# Mutating a nanobody against a bacterial DUF86 domain-containing protein

The nanobody covers a patch of a bacterial DUF86 domain-containing protein made of helical segments and a loop, where hydrophobic side chains lie among charged ones. All structures and binding effects described here are computed, and none has been measured.

Target sequence: MQRKTAKYLEDIREAAAAIREFVSGRSLADYRCDAMMRSAVERKFEIIGEAVRRIAAHDPETAARIGDQGRIISFRNVLIHGYDLIDDDEVWRVIHDHLPQLESDIGELLSGK

Starting nanobody: QVQLVESGGGLVQAGGSLRLSCAVSGRTSDDLVVGWFRQAPGKEREFVAGIIWMALLSYVADSAKGRFTISRDNAKNSVYLQMDSLKPEDTALYYCAADSVSAGGSSVKGGNLAYWGQGTQVTVSS

Predicted structure:
């Protein structure tokens, strides 16, 4: 694993942990009503997607071990371009349905397995 | 040079169903946003549904929520609009449109997209 790749993996882990902290103890109804929380979560997903994109560009062997890399990068691109197709409920679903697998993949990569 | 060809339109009775297809060709490795729009005679073109190819994020306009579903088939390079519980008000020329996600920066719902198909007619009789 390249040295810069390990840095990007740590950035993903930290951003994912921040998302979990932001939404801890909150419901979908809370998420819908809190624009600051939504903005914070979206920003962390942008950081995650950028880190995955950089790994894919310079360390594709490591990126292949991130199971949803194309989806993660696509989600980041949608967020930064401000497309009017973003549904807050869809972001909430990504947090709960897809973030855990990303965290698992990153944990395995950082542990050297 | 993305090219889009719609098919699947036709005449159907109210309460019926149709599935529209948008075949995408000339596609690069770029991610795409793909939208379905419709235009009835004498009316402005309106957004119906959209999907982000790689993220599989989708959105359906309020007028069609619960009745229409958008999806894509990566193997067939196609986007589908499944239209159920059709009403006479759904009668229109339906267009598929697309753009590169990285080239976006305007409203998808407003139809600011680079590539457009020729359209397929949907007619719902009462």

Numbering is sequential along each chain and follows no antibody scheme. Initially, the binder's CDR1 hydrogen-bonds to target S74, CDR2 lies across target G70 to E90, and CDR3 holds the target loop at Y83 to L85. Each candidate is built from and compared with the working design, the best so far. Mutated residues always belong to the binder.

## M54L and S58R

M54 rests on target G70, while S58 has no steady partner. Predicted affinity increases, and this candidate becomes the working design. L54 only grazes the target, but R58 forms a salt bridge and a backbone hydrogen bond with target E90. That pairing plausibly outweighs repulsion from nearby target R93, although neither mutation is tested alone.

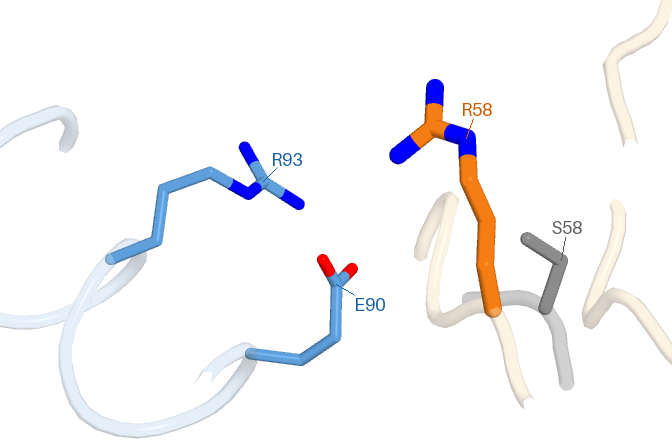
S58R beside target E90 and R93, with the old side chain gray, the new one orange and target residues blue. Only one of the repeated predictions is pictured each time, with dashes for its possible hydrogen bonds; a bond that most other predictions lack is treated as absent in the text.

## L57Y and G105S

L57 lies against target F75 and V78, and G105 shares a backbone hydrogen bond with target H81. Predicted affinity falls sharply, with no reliable pose. Tyrosine may be too large for this hydrophobic site, or the loop may need glycine's flexibility.

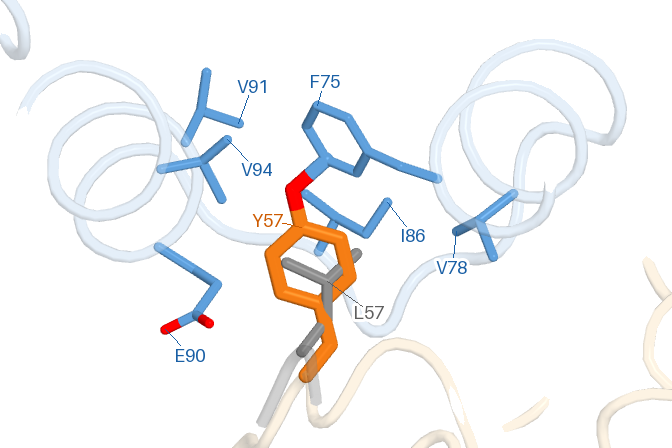
L57Y with target F75, V78, E90 and their neighbors.

## L56W, A103V and K109L

L56 touches target R71, A103 has no steady contact, and K109 hydrogen-bonds to target D84 and touches L85. The result is a large decrease in predicted affinity. W56 spreads over target D68, R71, I72, V94 and H98, but L109 keeps only the L85 contact. Lost bonds to D84 may cost more than the tryptophan adds.

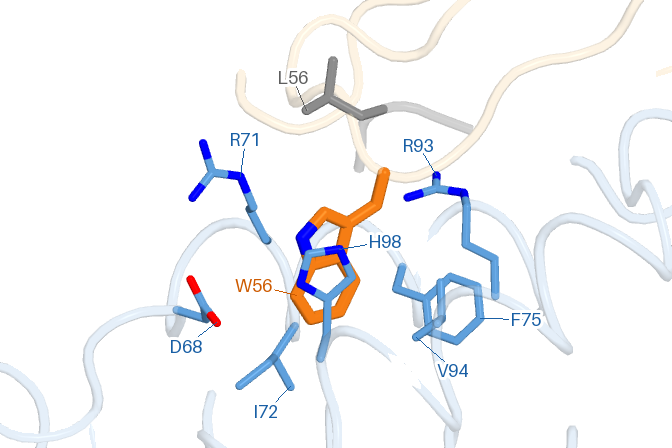
L56W among target residues including R71, V94 and H98.

## L57V, G104S and K109R

L57 contacts target F75 and V78, G104 brushes H81 and Y83, and K109 bonds to D84. Predicted affinity drops steeply. S104 gains a hydrogen bond to target Y83 and R109 a salt bridge to D84, while V57 keeps F75 but leaves V78. Binder R58 loses its salt bridge to target E90, a possible cause.

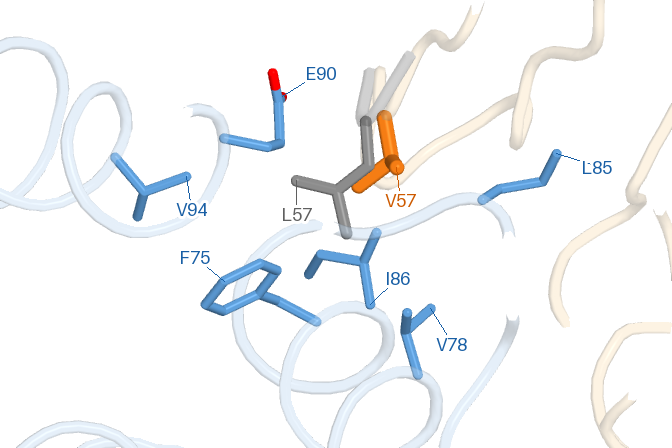
L57V with target F75, V78, L85 and nearby residues.

## V33F, Y59W, S102K and S107R

Y59 covers target L85, I86 and D87, and S107 hydrogen-bonds to D84; V33 and S102 graze L85 and H81, respectively. Here predicted affinity decreases greatly. F33 and K102 make firmer contact, but W59 retains only target L85, and R107 has no steady partner. The R58 salt bridge to target E90 also disappears, suggesting that the added bulk shifts the binder.

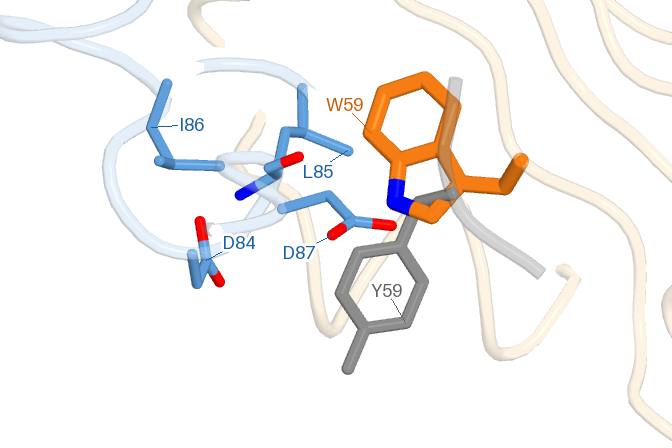
Y59W beside target D84, L85, I86 and D87.

## G50I, L54A, L57V and S100L

L57 sits on target F75 and V78, while G50, L54 and S100 lightly touch the target near L85, R71 and Y83, respectively. Predicted affinity falls far, and the model cannot place the binder confidently. No contacts are available to explain the loss.

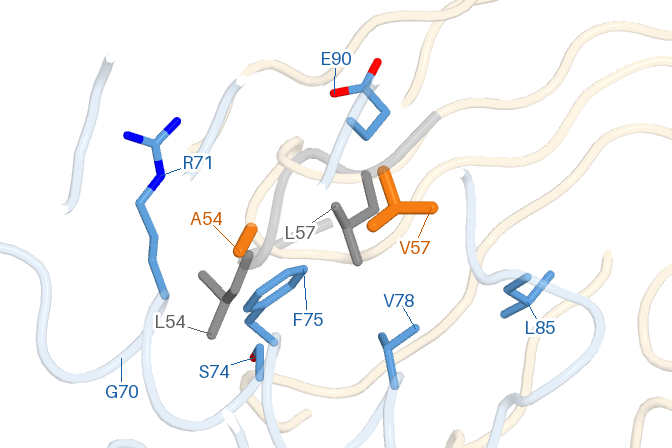
L57V and L54A with target residues including R71, S74 and F75.

## I52F, L57V and S107R

I52 contacts target V78 and L85, L57 contacts F75 and V78, and S107 bonds to D84. Predicted affinity rises, and all three mutations enter the working design. F52 keeps both partners, and V57 touches target F75 and E90. R107 loses the bond to target D84, but the backbones of binder G105 and S106 now bond to that residue. The aromatic ring may fill the hydrophobic patch better. Since L57V and S107R also appear in poorer candidates, their effects seem to depend on accompanying mutations.

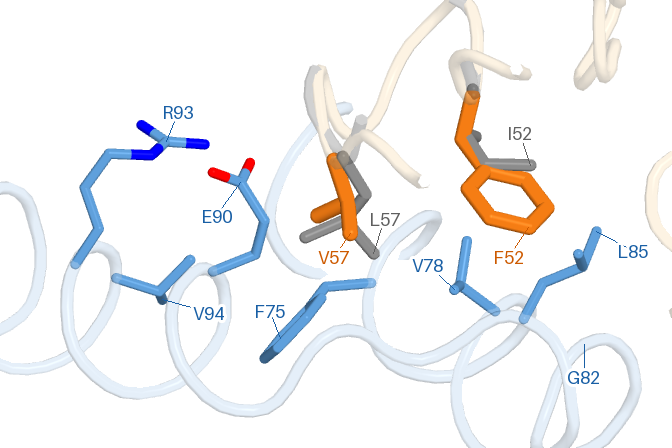
L57V and I52F with target residues including F75, V78 and L85.

## A55G and Y59T

A55 nestles against target S74 and F75, bonding to S74 through its backbone, and Y59 touches L85. A steep fall in predicted affinity follows, with no dependable pose. Both mutations remove nonpolar surface, which probably weakens CDR2 packing.

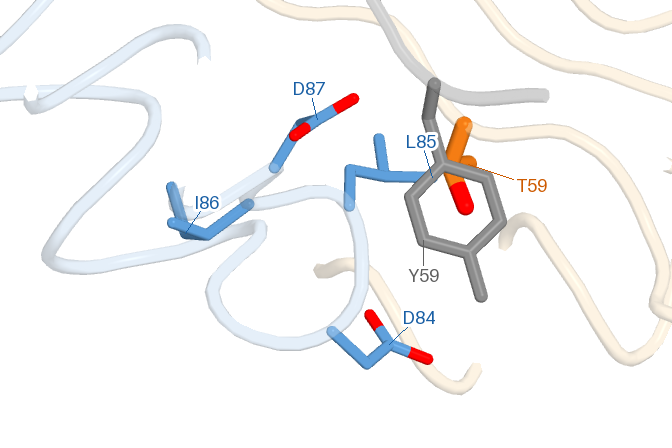
Y59T near target D84, L85, I86 and D87.

## A55S and G105D

A55 and G105 make backbone hydrogen bonds to target S74 and D84, respectively. Predicted affinity decreases sharply. Both bonds vanish, although S55 still touches target S74 and F75 and D105 meets Y83. CDR2 also loses backbone bonds to target E90 and R93. An aspartate close to the acidic D84 may displace the binder.

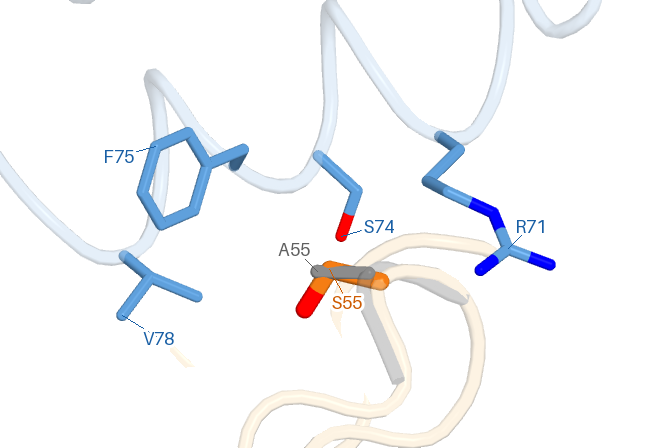
A55S with target R71, S74, F75 and V78.

## Y59D and S102V

Y59 rests on target L85, and S102 skims H81. Predicted affinity falls heavily, leaving the pose uncertain. Aspartate plausibly suits this site poorly, bringing negative charge beside a leucine and the acidic target D87.

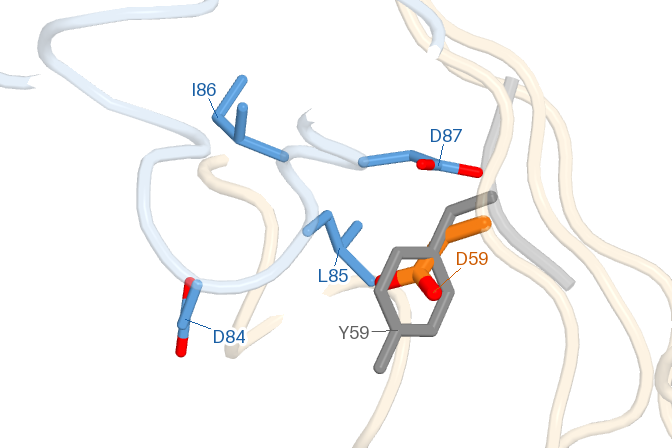
Y59D laid onto the earlier design's pose, beside target D84 to D87.

## D31Y and G105K

D31 hydrogen-bonds to target S74 and N77, and the G105 backbone bonds to D84. There is a large fall in predicted affinity, and no trustworthy pose emerges. Losing the carboxylate's bonds or constraining the glycine-rich loop could each be responsible.

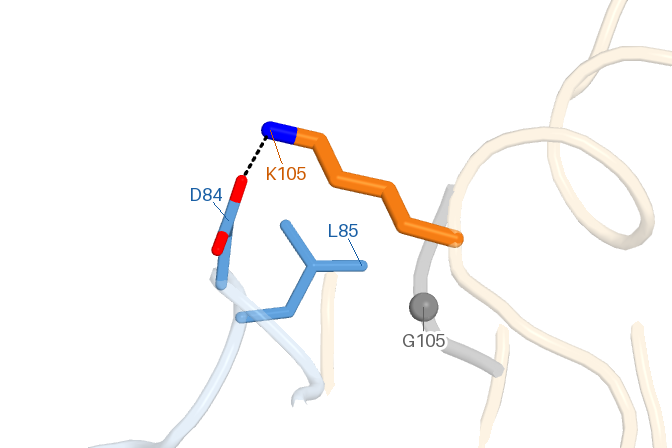
G105K near target D84 and L85.

## R58L and G104T

R58 holds its salt bridge to target E90, while G104 brushes H81. Predicted affinity drops markedly, without a confident placement. Leucine cannot pair with a glutamate, a likely cost, though threonine may also disturb CDR3.

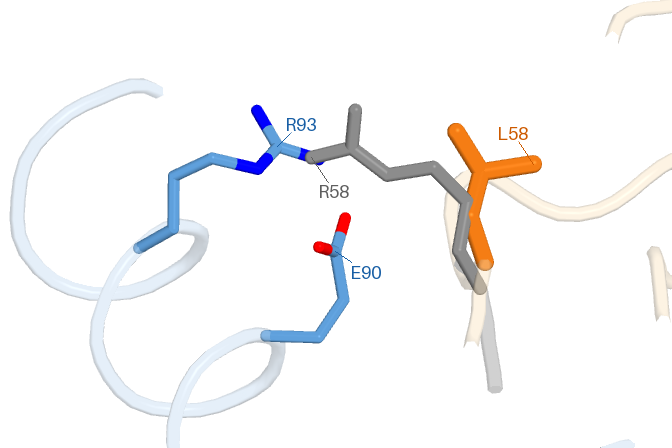
R58L beside target E90 and R93.

## W53T, L56G, V57I and N112D

The L56 backbone bonds to target R93, V57 touches F75 and E90, and neither W53 nor N112 has a steady partner. Predicted affinity increases, so the working design takes all four mutations. G56 and I57 keep the same partners, and T53 and D112 gain none, so the contacts do not explain the improvement. Glycine may ease the CDR2 turn, or isoleucine may fit more snugly.

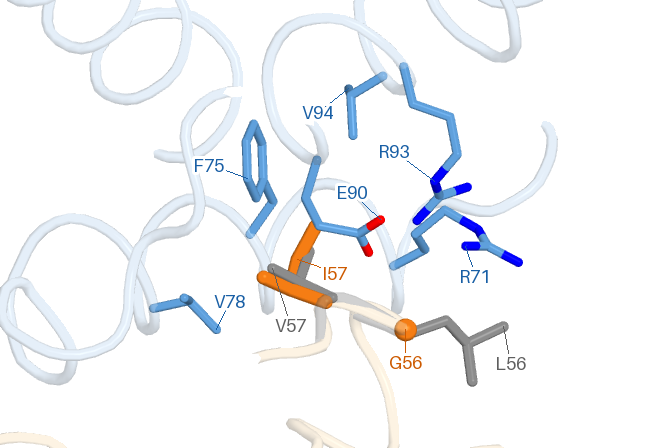
V57I and L56G with target residues including F75, E90 and R93.

## Y59V and S102L

Y59 spans target L85 to D87, and S102 touches H81. Predicted affinity decreases. L102 adds a contact with target N77, but V59 reaches only L85. Binder F47 also leaves target L85, and K109 loses its bond to D84. Valine seems too short to replace the ring.

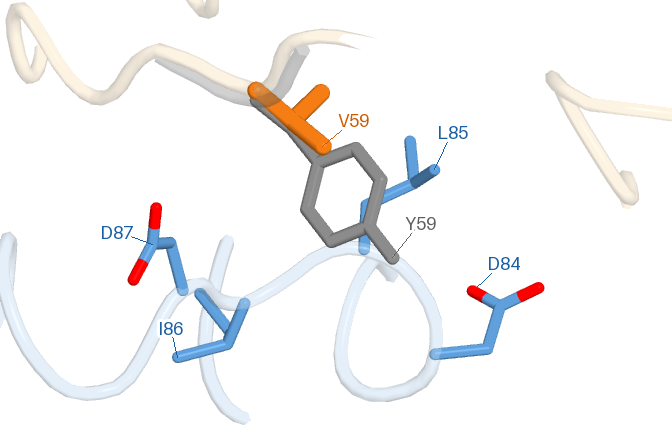
Y59V with target D84, L85, I86 and D87.

## R58V, Y59E, S102Y and S106Y

R58 pairs with target E90, Y59 covers L85 to D87, S102 touches H81, and S106 contacts H81 and Y83. Predicted affinity falls sharply, and the binder's position is unresolved. Removing a positive charge and adding a negative one near target D87 and E90 is probably unfavorable, though the new tyrosines may contribute.

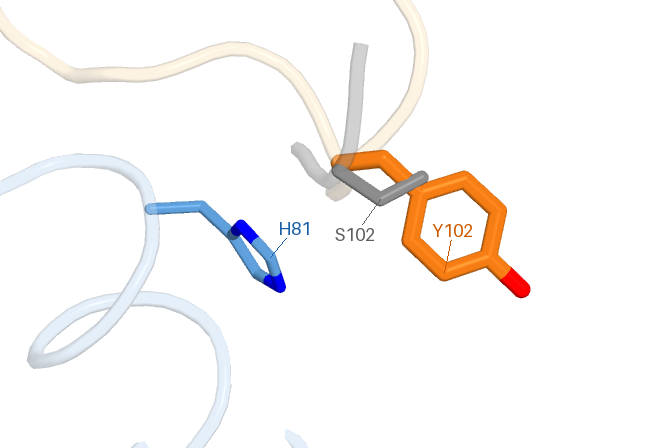
S102Y laid onto the earlier design's pose, beside target H81.

## R58K, Y59D and K109L

R58 bridges to target E90, Y59 lies along L85 to D87, and K109 bonds to the D84 backbone. The decrease in predicted affinity is large. K58 keeps the backbone bond to target E90 but forms no salt bridge, D59 sits near the like-charged D87, and L109 touches only L85. All three plausibly weaken the fit to this acidic surface.

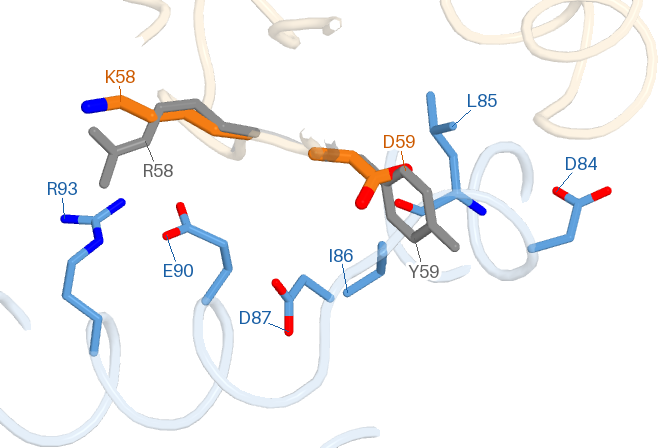
R58K and Y59D with target residues including D84, D87 and E90.

## G56R, R58G and R107Y

The G56 backbone bonds to target R93, R58 pairs with E90, and R107 grazes D84. Predicted affinity falls steeply. R56 loses that backbone bond and approaches the like-charged target R71, while G58 scarcely reaches E90 and Y107 still only grazes D84. Repulsion and the missing salt bridge are likely causes.

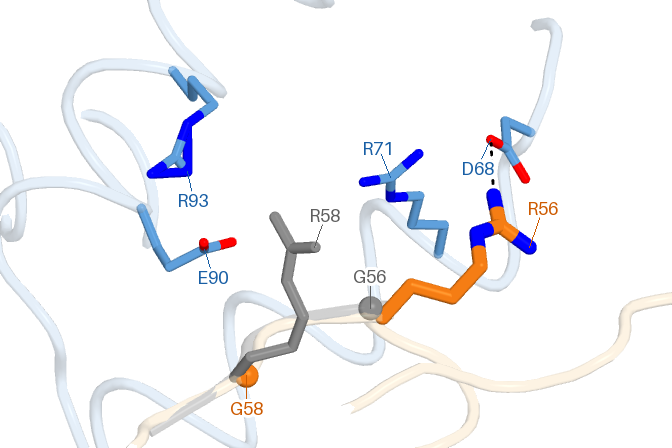
G56R and R58G with target D68, R71, E90 and R93.

## The final design

The best design is the candidate that introduces W53T, L56G, V57I and N112D. Relative to the start, it carries I52F, W53T, M54L, L56G, L57I, S58R, S107R and N112D. Its predicted affinity is far higher, and its interface is modelled with confidence.

Final sequence: QVQLVESGGGLVQAGGSLRLSCAVSGRTSDDLVVGWFRQAPGKEREFVAGIFTLAGIRYVADSAKGRFTISRDNAKNSVYLQMDSLKPEDTALYYCAADSVSAGGSRVKGGDLAYWGQGTQVTVSS

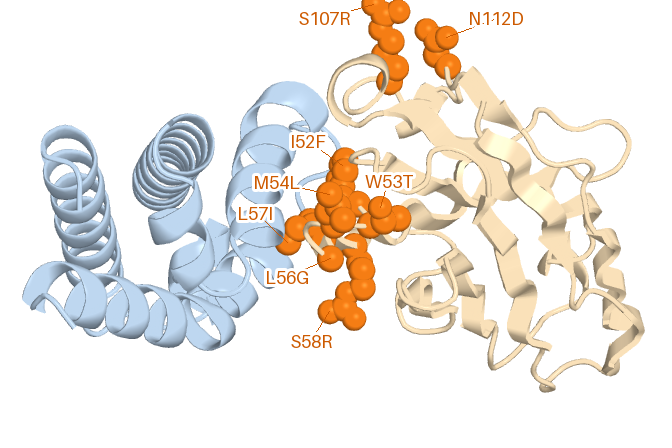
The final complex, with the target pale blue, the binder pale orange and side chains that differ from the start as orange spheres.

## What the target wants from a binder

Because every candidate combines mutations, preferences at single positions are inferences. The predictions favor hydrophobic cover over target F75, V78 and L85, supplied by binder F52, a medium aliphatic residue at 57 and Y59, with help from F47, V101 and V108. They favor arginine at binder position 58, opposite target E90, and small residues at 55 and 56, whose backbones bond to target R71, S74 and R93. At the edges, binder D31 bonds to target S74 and N77, S106 to H81, and K109 to D84.

Predicted affinity falls in every candidate that replaces binder R58, Y59, K109, A55, G104 or G105, so these are best retained. The predictions also argue against acidic residues near target D87, bulky or positive side chains at binder position 56, and extra contacts gained at the expense of the bonds to target D84 and E90.